Client: Which surface does the nanobody cover on its target, the Klebsiella HTH-type transcriptional regulator YidP?

The target sequence, possibly a single domain, is MGVTNYRNKVIEFTLLDAPPAIAQQLKIQPGEKVYYVRRLRLIDEVPILVENSYIPFATFPWLSVGNLEQSKFNYFKKECHITIIESHRSYTPVLATREQAELLQVAPNSLLLRVQSISYAQNRAIVDFSEIYQNTSKYNVKHITRR

The starting nanobody is QVQLVESGGGLVQAGGSLRLSCAVSGRTDNILVTGWFRQAPGKEREFVAGIIWEGGTTYVADSAKGRFTISRDNAKNSVYLQMDSLKPEDTALYYCAARTVERTGSPRAGEVKIYWGQGTQVTVSS

In silico complex, binder last:
Amino acid sequence: MGVTNYRNKVIEFTLLDAPPAIAQQLKIQPGEKVYYVRRLRLIDEVPILVENSYIPFATFPWLSVGNLEQSKFNYFKKECHITIIESHRSYTPVLATREQAELLQVAPNSLLLRVQSISYAQNRAIVDFSEIYQNTSKYNVKHITRR
Amino acid sequence: QVQLVESGGGLVQAGGSLRLSCAVSGRTDNILVTGWFRQAPGKEREFVAGIIWEGGTTYVADSAKGRFTISRDNAKNSVYLQMDSLKPEDTALYYCAARTVERTGSPRAGEVKIYWGQGTQVTVSS
């Protein structure tokens, strides 16, 4: 790929009382405030993934849509002095929901890769729990084997 | 919308103290956090201190820790920055800011806005 036009489109940015399962994933108390963020990532205006993120409000009280349209982890590091030192990811093939198929411009029940990611800061606090649904048919990884 | 009016700036000798005030008026039921930023000549605006509207948790920049204290008067909707042990490098225009979340019926993301005051000058002489 010679040139890639990459952007994030924020499709939801709300403040919630953390649901119990989310509070458990973030290791915060139930009912503590979290941002719920949905972002669509586009390459050459083609949607390649949708990301649903839960981010603790108390750690990032000044987080904005503008920050989220750019690199959120870069914002964490440069403006909040919080460096992600470790991320734990799990990968699961799933079928697209109707909404996901519409967002990603794929056929109903297309195969997506779900990536669940928990990110740790330098003080070992969990600062991001994300579920990312990737379109596997529009993103090719070319592997060049040298013999 | 939210209106912010700063006061309390002025000229002070190094080692002195000032108390900045920010009167917050207009629509206040959707405020998430209020705080203070400053901008010295030729520098970018930088965060100084903030206070979360609900619960009152405070955040202070490293450059101000131990010297500056942010507080809020819930009854007056006012935010204060107590500045002690002032140094010449604290000279700047100080802005009050408030961050809100707009509860819209939009299918897009909820809109977060930042409102700024006009600023109050703090000058610390040696």

Consultant: The surface in question spans the strand residues E12 to D17, K33 and Y35, the helical residues F57, A58 and E79, and a loop from P61 to S64. The starting nanobody has no reliable placement on the target. All the structures and binding outcomes here are computational estimates, and none has been measured. Numbering runs sequentially along each chain, without an antibody scheme.

Client: What happens with V33→Y/G110→S, in the nanobody's CDR1 and CDR3?

Consultant: The predicted effect is negative. One edit adds a bulky ring and the other restricts a flexible backbone, but neither this mutant nor its parent settles into a dependable pose, so contacts cannot explain the result. The starting sequence remains the working design.

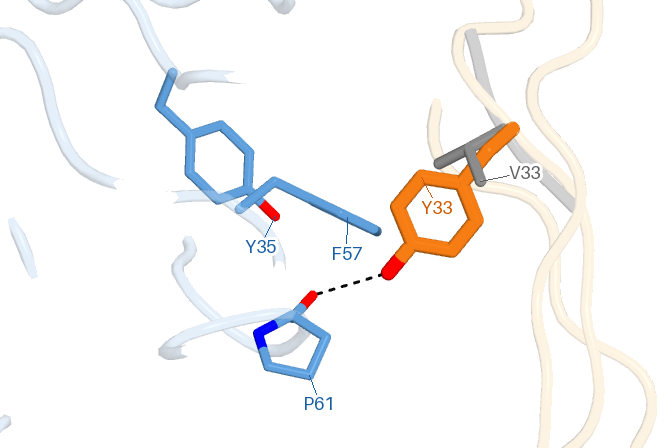
V33→Y near target Y35, F57 and P61, with the old binder laid onto the new pose, the old side chain gray, the new one orange and target residues blue. Each close-up shows one of several predicted models, with close polar atoms joined by dashes; the text follows the consensus of the predictions, so the two can differ.

Client: And V101→I, in CDR3?

Consultant: It is predicted to be beneficial. The nanobody now takes up a defined position, with I101 resting against the target's L15. Isoleucine is one carbon larger than valine, and that extra hydrophobic reach may help seat the loop on the strand, although there is no trustworthy earlier pose for comparison. I101 enters the working design.

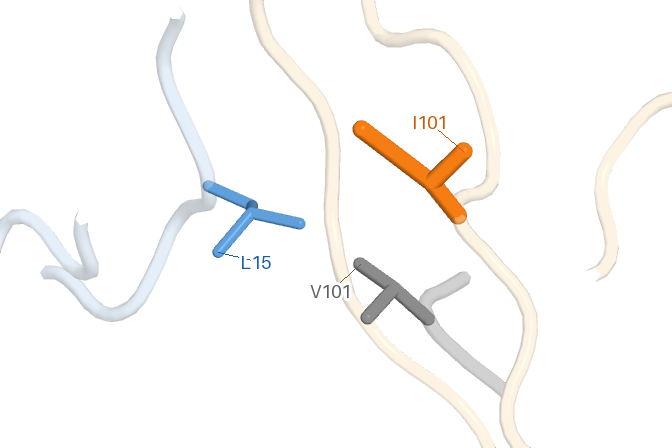
V101→I with target L15.

Client: What about R108→N/A109→R, further along CDR3?

Consultant: The predicted effect is positive, and both edits are carried forward. The binder's R108 gives up its packing and salt bridge with target D17, and the asparagine only grazes L15 and L16. Next door, where alanine just brushed those leucines, R109 forms a salt bridge with target E12 and lies against T14. The loop thus trades one acidic partner for another. The new arrangement may suit the strand better, but the pair has to share the credit.

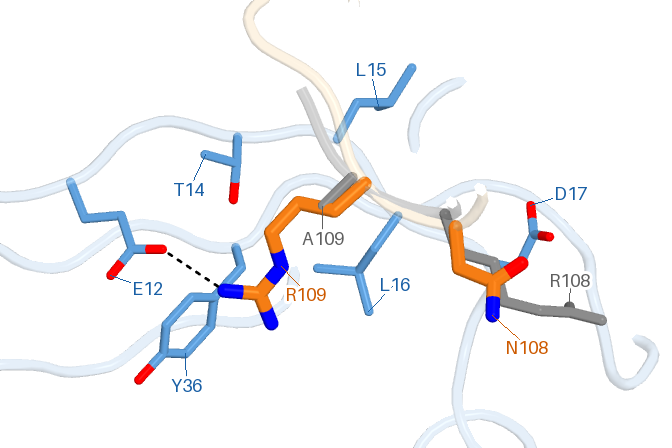
R108→N/A109→R with target E12, T14, L15, L16, D17 and Y36.

Client: How does R109→L fare?

Consultant: It is predicted to be strongly deleterious. Leucine leans on target L16, but the salt bridge to E12 and the contact with T14 disappear, and the binder's V112 also loses its hold on target F13. That second loss suggests that the disturbance spreads along CDR3, so the missing charge need not be the whole cause. The working design keeps R109.

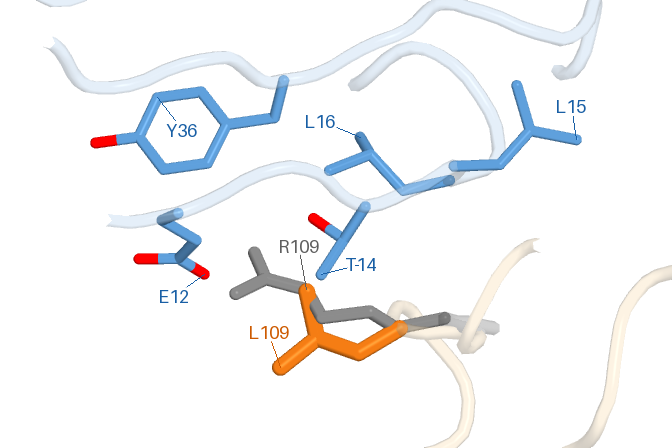
R109→L with target E12, T14, L15, L16 and Y36.

Client: What does R99→P do, near the start of CDR3?

Consultant: Here the predicted effect is strongly negative. In the working design, R99 hydrogen-bonds to target Y35 and to the backbone of P61 and L63, while lying against W62. With proline, the nanobody can no longer be placed reliably. Proline cannot donate those hydrogen bonds and also constrains the backbone, and either could matter. R99 stays.

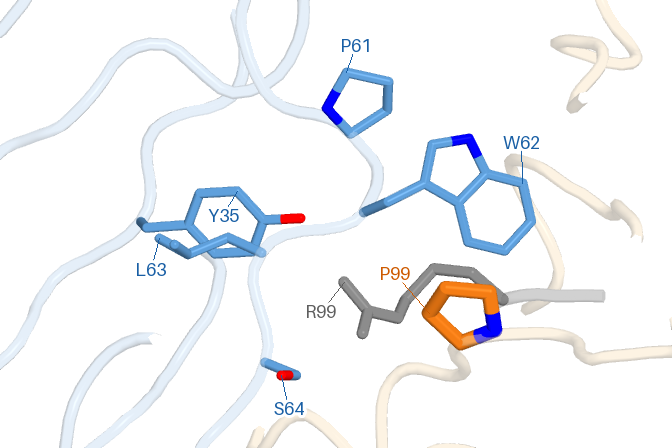
R99→P with target Y35, P61, W62, L63 and S64.

Client: And I52→F, over in CDR2?

Consultant: This edit is predicted to be beneficial. Isoleucine scarcely reaches target F57, whereas phenylalanine sits against F57, A58 and P61. A broad, flat ring plausibly covers this nonpolar patch better.

The surroundings adjust too. The binder's Y59 exchanges a hydrogen bond to the backbone of target A58 for one to W62, its R99 gains contact with F57, and its V112 gains Y35. In CDR1, L32 loses target L15 and V33 loses P61. The benefit may therefore come partly from a reseating of the nanobody. F52 joins the working design.

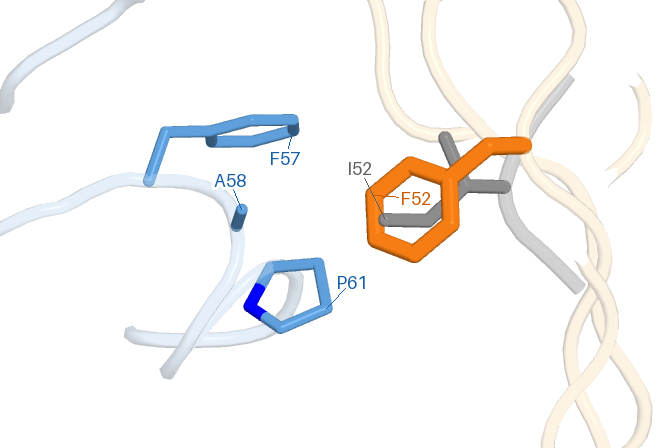
I52→F with target F57, A58 and P61.

Client: What comes of V33→A/V112→P, in CDR1 and CDR3?

Consultant: Together they have a positive predicted effect, and both are kept. Shrinking the binder's V33 reduces its packing with target W62 to a glancing touch. P112 retains the valine's contacts with target F13, L15 and Y35 and adds T14, while the binder's R99 loses its hydrogen bond to Y35. Proline may both fit the strand surface and stiffen the loop, and alanine may relieve crowding, but this mutant cannot separate their contributions.

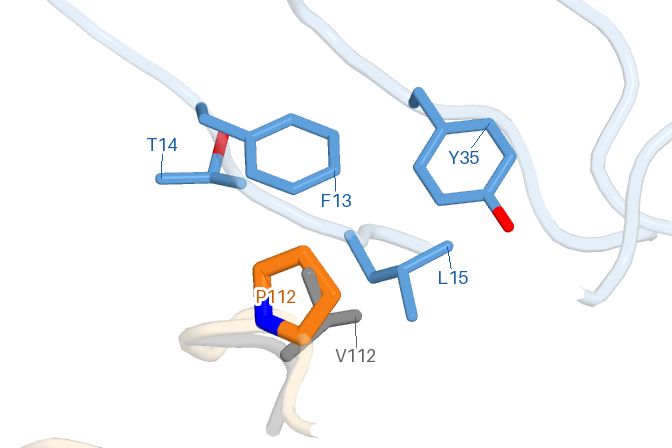
V112→P with target F13, T14, L15 and Y35.

Client: What about P112→S?

Consultant: The prediction is that it is deleterious. Serine still touches target F13, L15 and Y35 and adds a backbone-to-backbone hydrogen bond with F13, but it loses T14. Elsewhere the binder's L32 picks up target L15, and R99 comes against Y35. Those gains evidently do not compensate, which suggests that proline's nonpolar ring or its rigidity is worth more here than an added hydrogen bond. P112 remains.

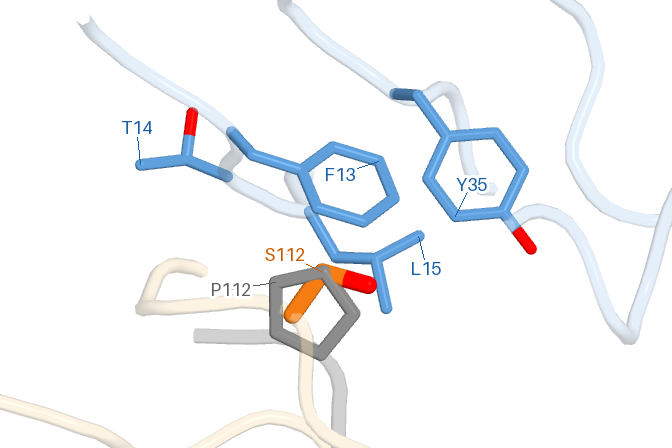
P112→S with target F13, T14, L15 and Y35.

Client: How does R99→L turn out?

Consultant: Its predicted effect is negative. Leucine preserves the arginine's packing with target F57 and W62 and adds P61, but it cannot make the hydrogen bonds to the backbone of P61 and L63. The likely lesson is that this site needs a polar tip as well as a hydrocarbon stem, since exposed backbone carbonyls are costly to cover without a donor. The working design is unchanged.

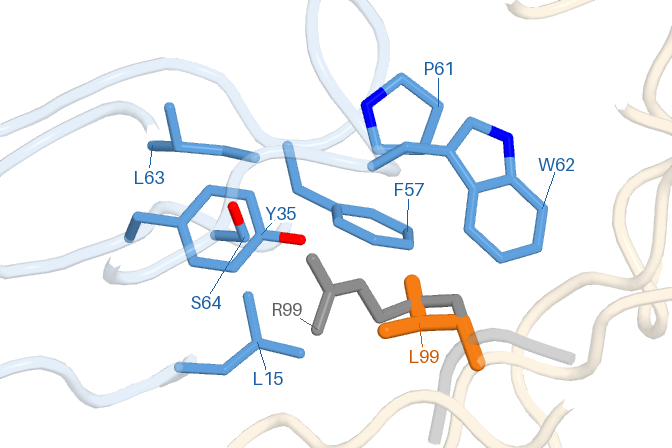
R99→L with target L15, Y35, F57, P61, W62, L63 and S64.

Client: And A98→W/R99→W, side by side in CDR3?

Consultant: That pair is predicted to be highly deleterious. The binder's A98 lightly touches target W62 beforehand, and R99 supplies its packing and its bonds to the loop backbone. The mutant has no credible pose. Adjacent tryptophans may be too bulky, and the arginine's polar tip is gone as well, so the blame cannot be assigned to either edit alone. Neither is kept.

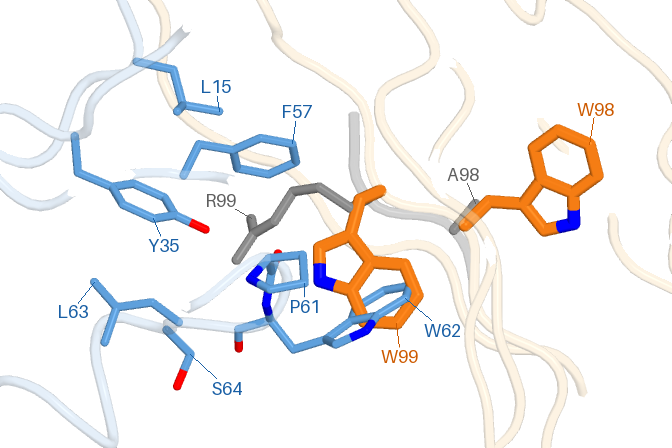
A98→W/R99→W, with the mutant laid onto the earlier design's pose, near target L15, Y35, F57, P61, W62, L63 and S64.

Client: What happens with R109→S?

Consultant: It is predicted to be neutral. In the current working design, R109 lies against target L16 and no longer bridges to E12, and serine also contacts L16. A positive charge therefore seems dispensable in this setting. Leucine touched L16 too and fared much worse, but in an earlier background, so that contact alone does not explain the outcomes. With no clear gain, R109 stays.

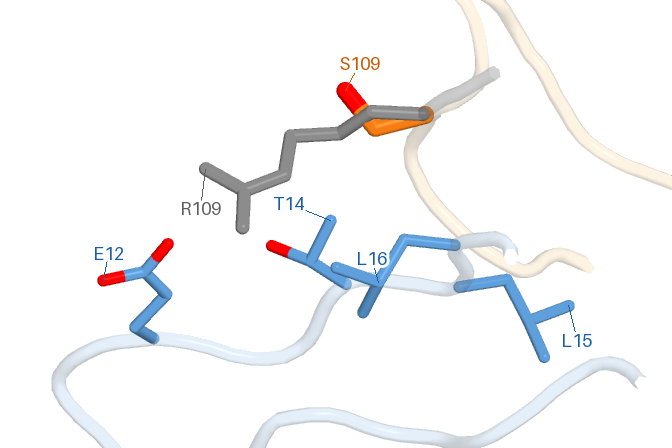
R109→S with target E12, T14, L15 and L16.

Client: What about R103→P/N108→S, both in CDR3?

Consultant: The predicted effect is neutral. Proline removes a positive charge close to the target's K33 and makes no lasting contact itself. Serine loses the asparagine's packing and backbone-to-backbone hydrogen bond with target D17, both present in the working design, and only skims L15 and L16. Meanwhile the binder's R109 gains a hydrogen bond to target T14 and contact with Y36. Gains and losses may cancel, or each may be minor. Neither edit is adopted.

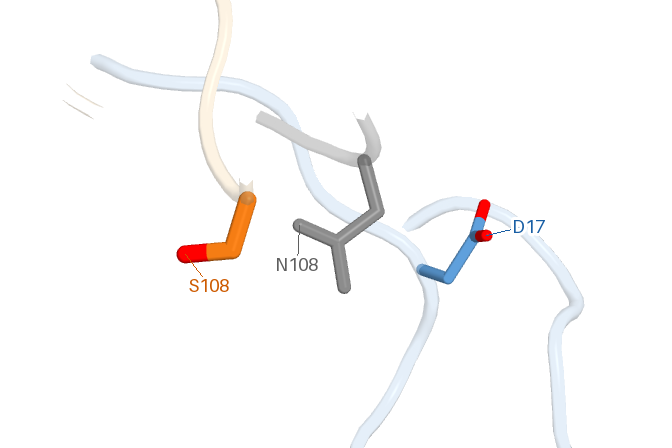
N108→S with target D17.

Client: And R99→K/N108→G?

Consultant: This combination is predicted to be neutral. Lysine preserves the hydrogen bonds to the backbone of target P61 and L63 and the packing with F57 and W62. It also touches P61 and Y35 and hydrogen-bonds to the latter. Glycine gives up the hold on target D17, leaving faint contacts with L15, L16, D17 and K33. From this pair alone, a gain at one position could be masking a loss at the other. The working design stands.

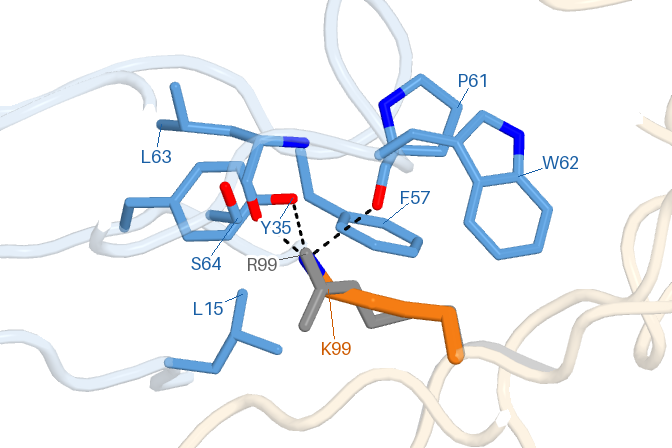
R99→K with target L15, Y35, F57, P61, W62, L63 and S64.

Client: What does R99→K do by itself?

Consultant: Alone, its predicted effect is also neutral. Lysine makes the same contacts as in the paired mutant, and the additions at target Y35 and P61 bring no clear advantage. This suggests that N108→G costs little. It also fits the other edits at the binder's position 99: arginine and lysine both offer a long stem with a charged donor at the end, which proline, leucine and tryptophan lack. R99 is retained.

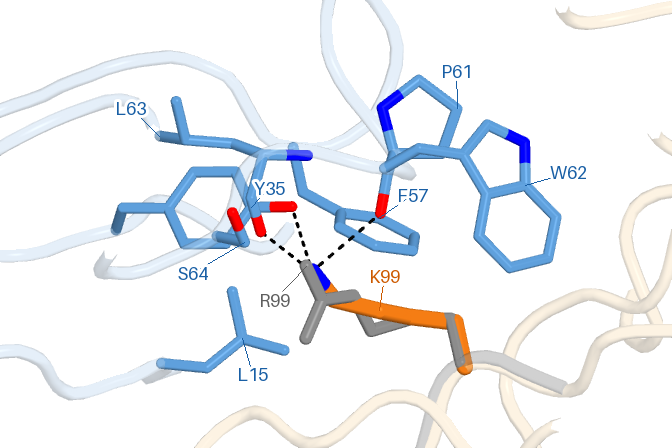
R99→K with target L15, Y35, F57, P61, W62, L63 and S64.

Client: How about I101→M/N108→L, in CDR3?

Consultant: The mutant comes out neutral in the predictions. Methionine keeps the isoleucine's contact with target L15 and extends to K33. Leucine loses the backbone hydrogen bond with target D17 and only brushes L15, L16 and D17. Position 101 seems to accept another sizeable hydrophobic residue, and position 108 again looks tolerant, though the edits could offset each other. Neither is carried forward.

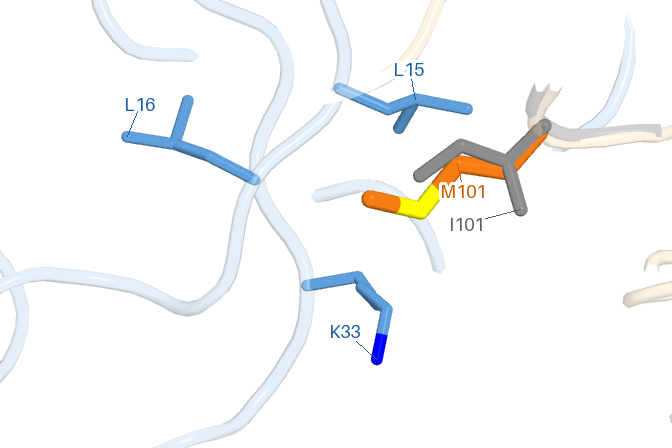
I101→M with target L15, L16 and K33.

Client: Which design is best overall?

Consultant: It is the working design, carrying V33→A/I52→F/V101→I/R108→N/A109→R/V112→P. Its predicted binding is far better than that of the start, and its modelled interface is now confident.

Its sequence is QVQLVESGGGLVQAGGSLRLSCAVSGRTDNILATGWFRQAPGKEREFVAGIFWEGGTTYVADSAKGRFTISRDNAKNSVYLQMDSLKPEDTALYYCAARTIERTGSPNRGEPKIYWGQGTQVTVSS

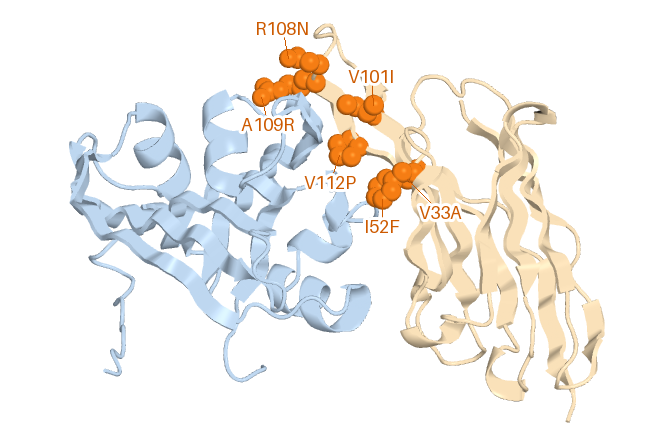
The whole final complex, with the target pale blue, the binder pale orange and side chains that differ from the start as orange spheres.

Client: So what does this target want from a binder?

Consultant: The predictions favor covering both the strands and the neighboring helix and loop. On the strands, they favor a sizeable hydrophobic residue at binder position 101 against target L15, and proline at 112 over F13, T14, L15 and Y35. Between them, the binder's G110 pairs its backbone with that of L15.

On the helix and loop, they favor an aromatic ring at binder position 52 against target F57, A58 and P61, and arginine or lysine at 99 to hydrogen-bond to the backbone of P61 and L63. Target W62 is surrounded by the binder's F37, F47, A97, R99 and I114 and hydrogen-bonds to its Y59, although of these only R99 is probed by an edit.

Binder position 108 appears permissive, and 109 accepts arginine or serine. The predictions argue against leucine at 109, at least in the earlier background, against serine at 112, and against proline or leucine at 99. They also disfavor the pairs V33→Y/G110→S and A98→W/R99→W, where the individual contributions remain unknown.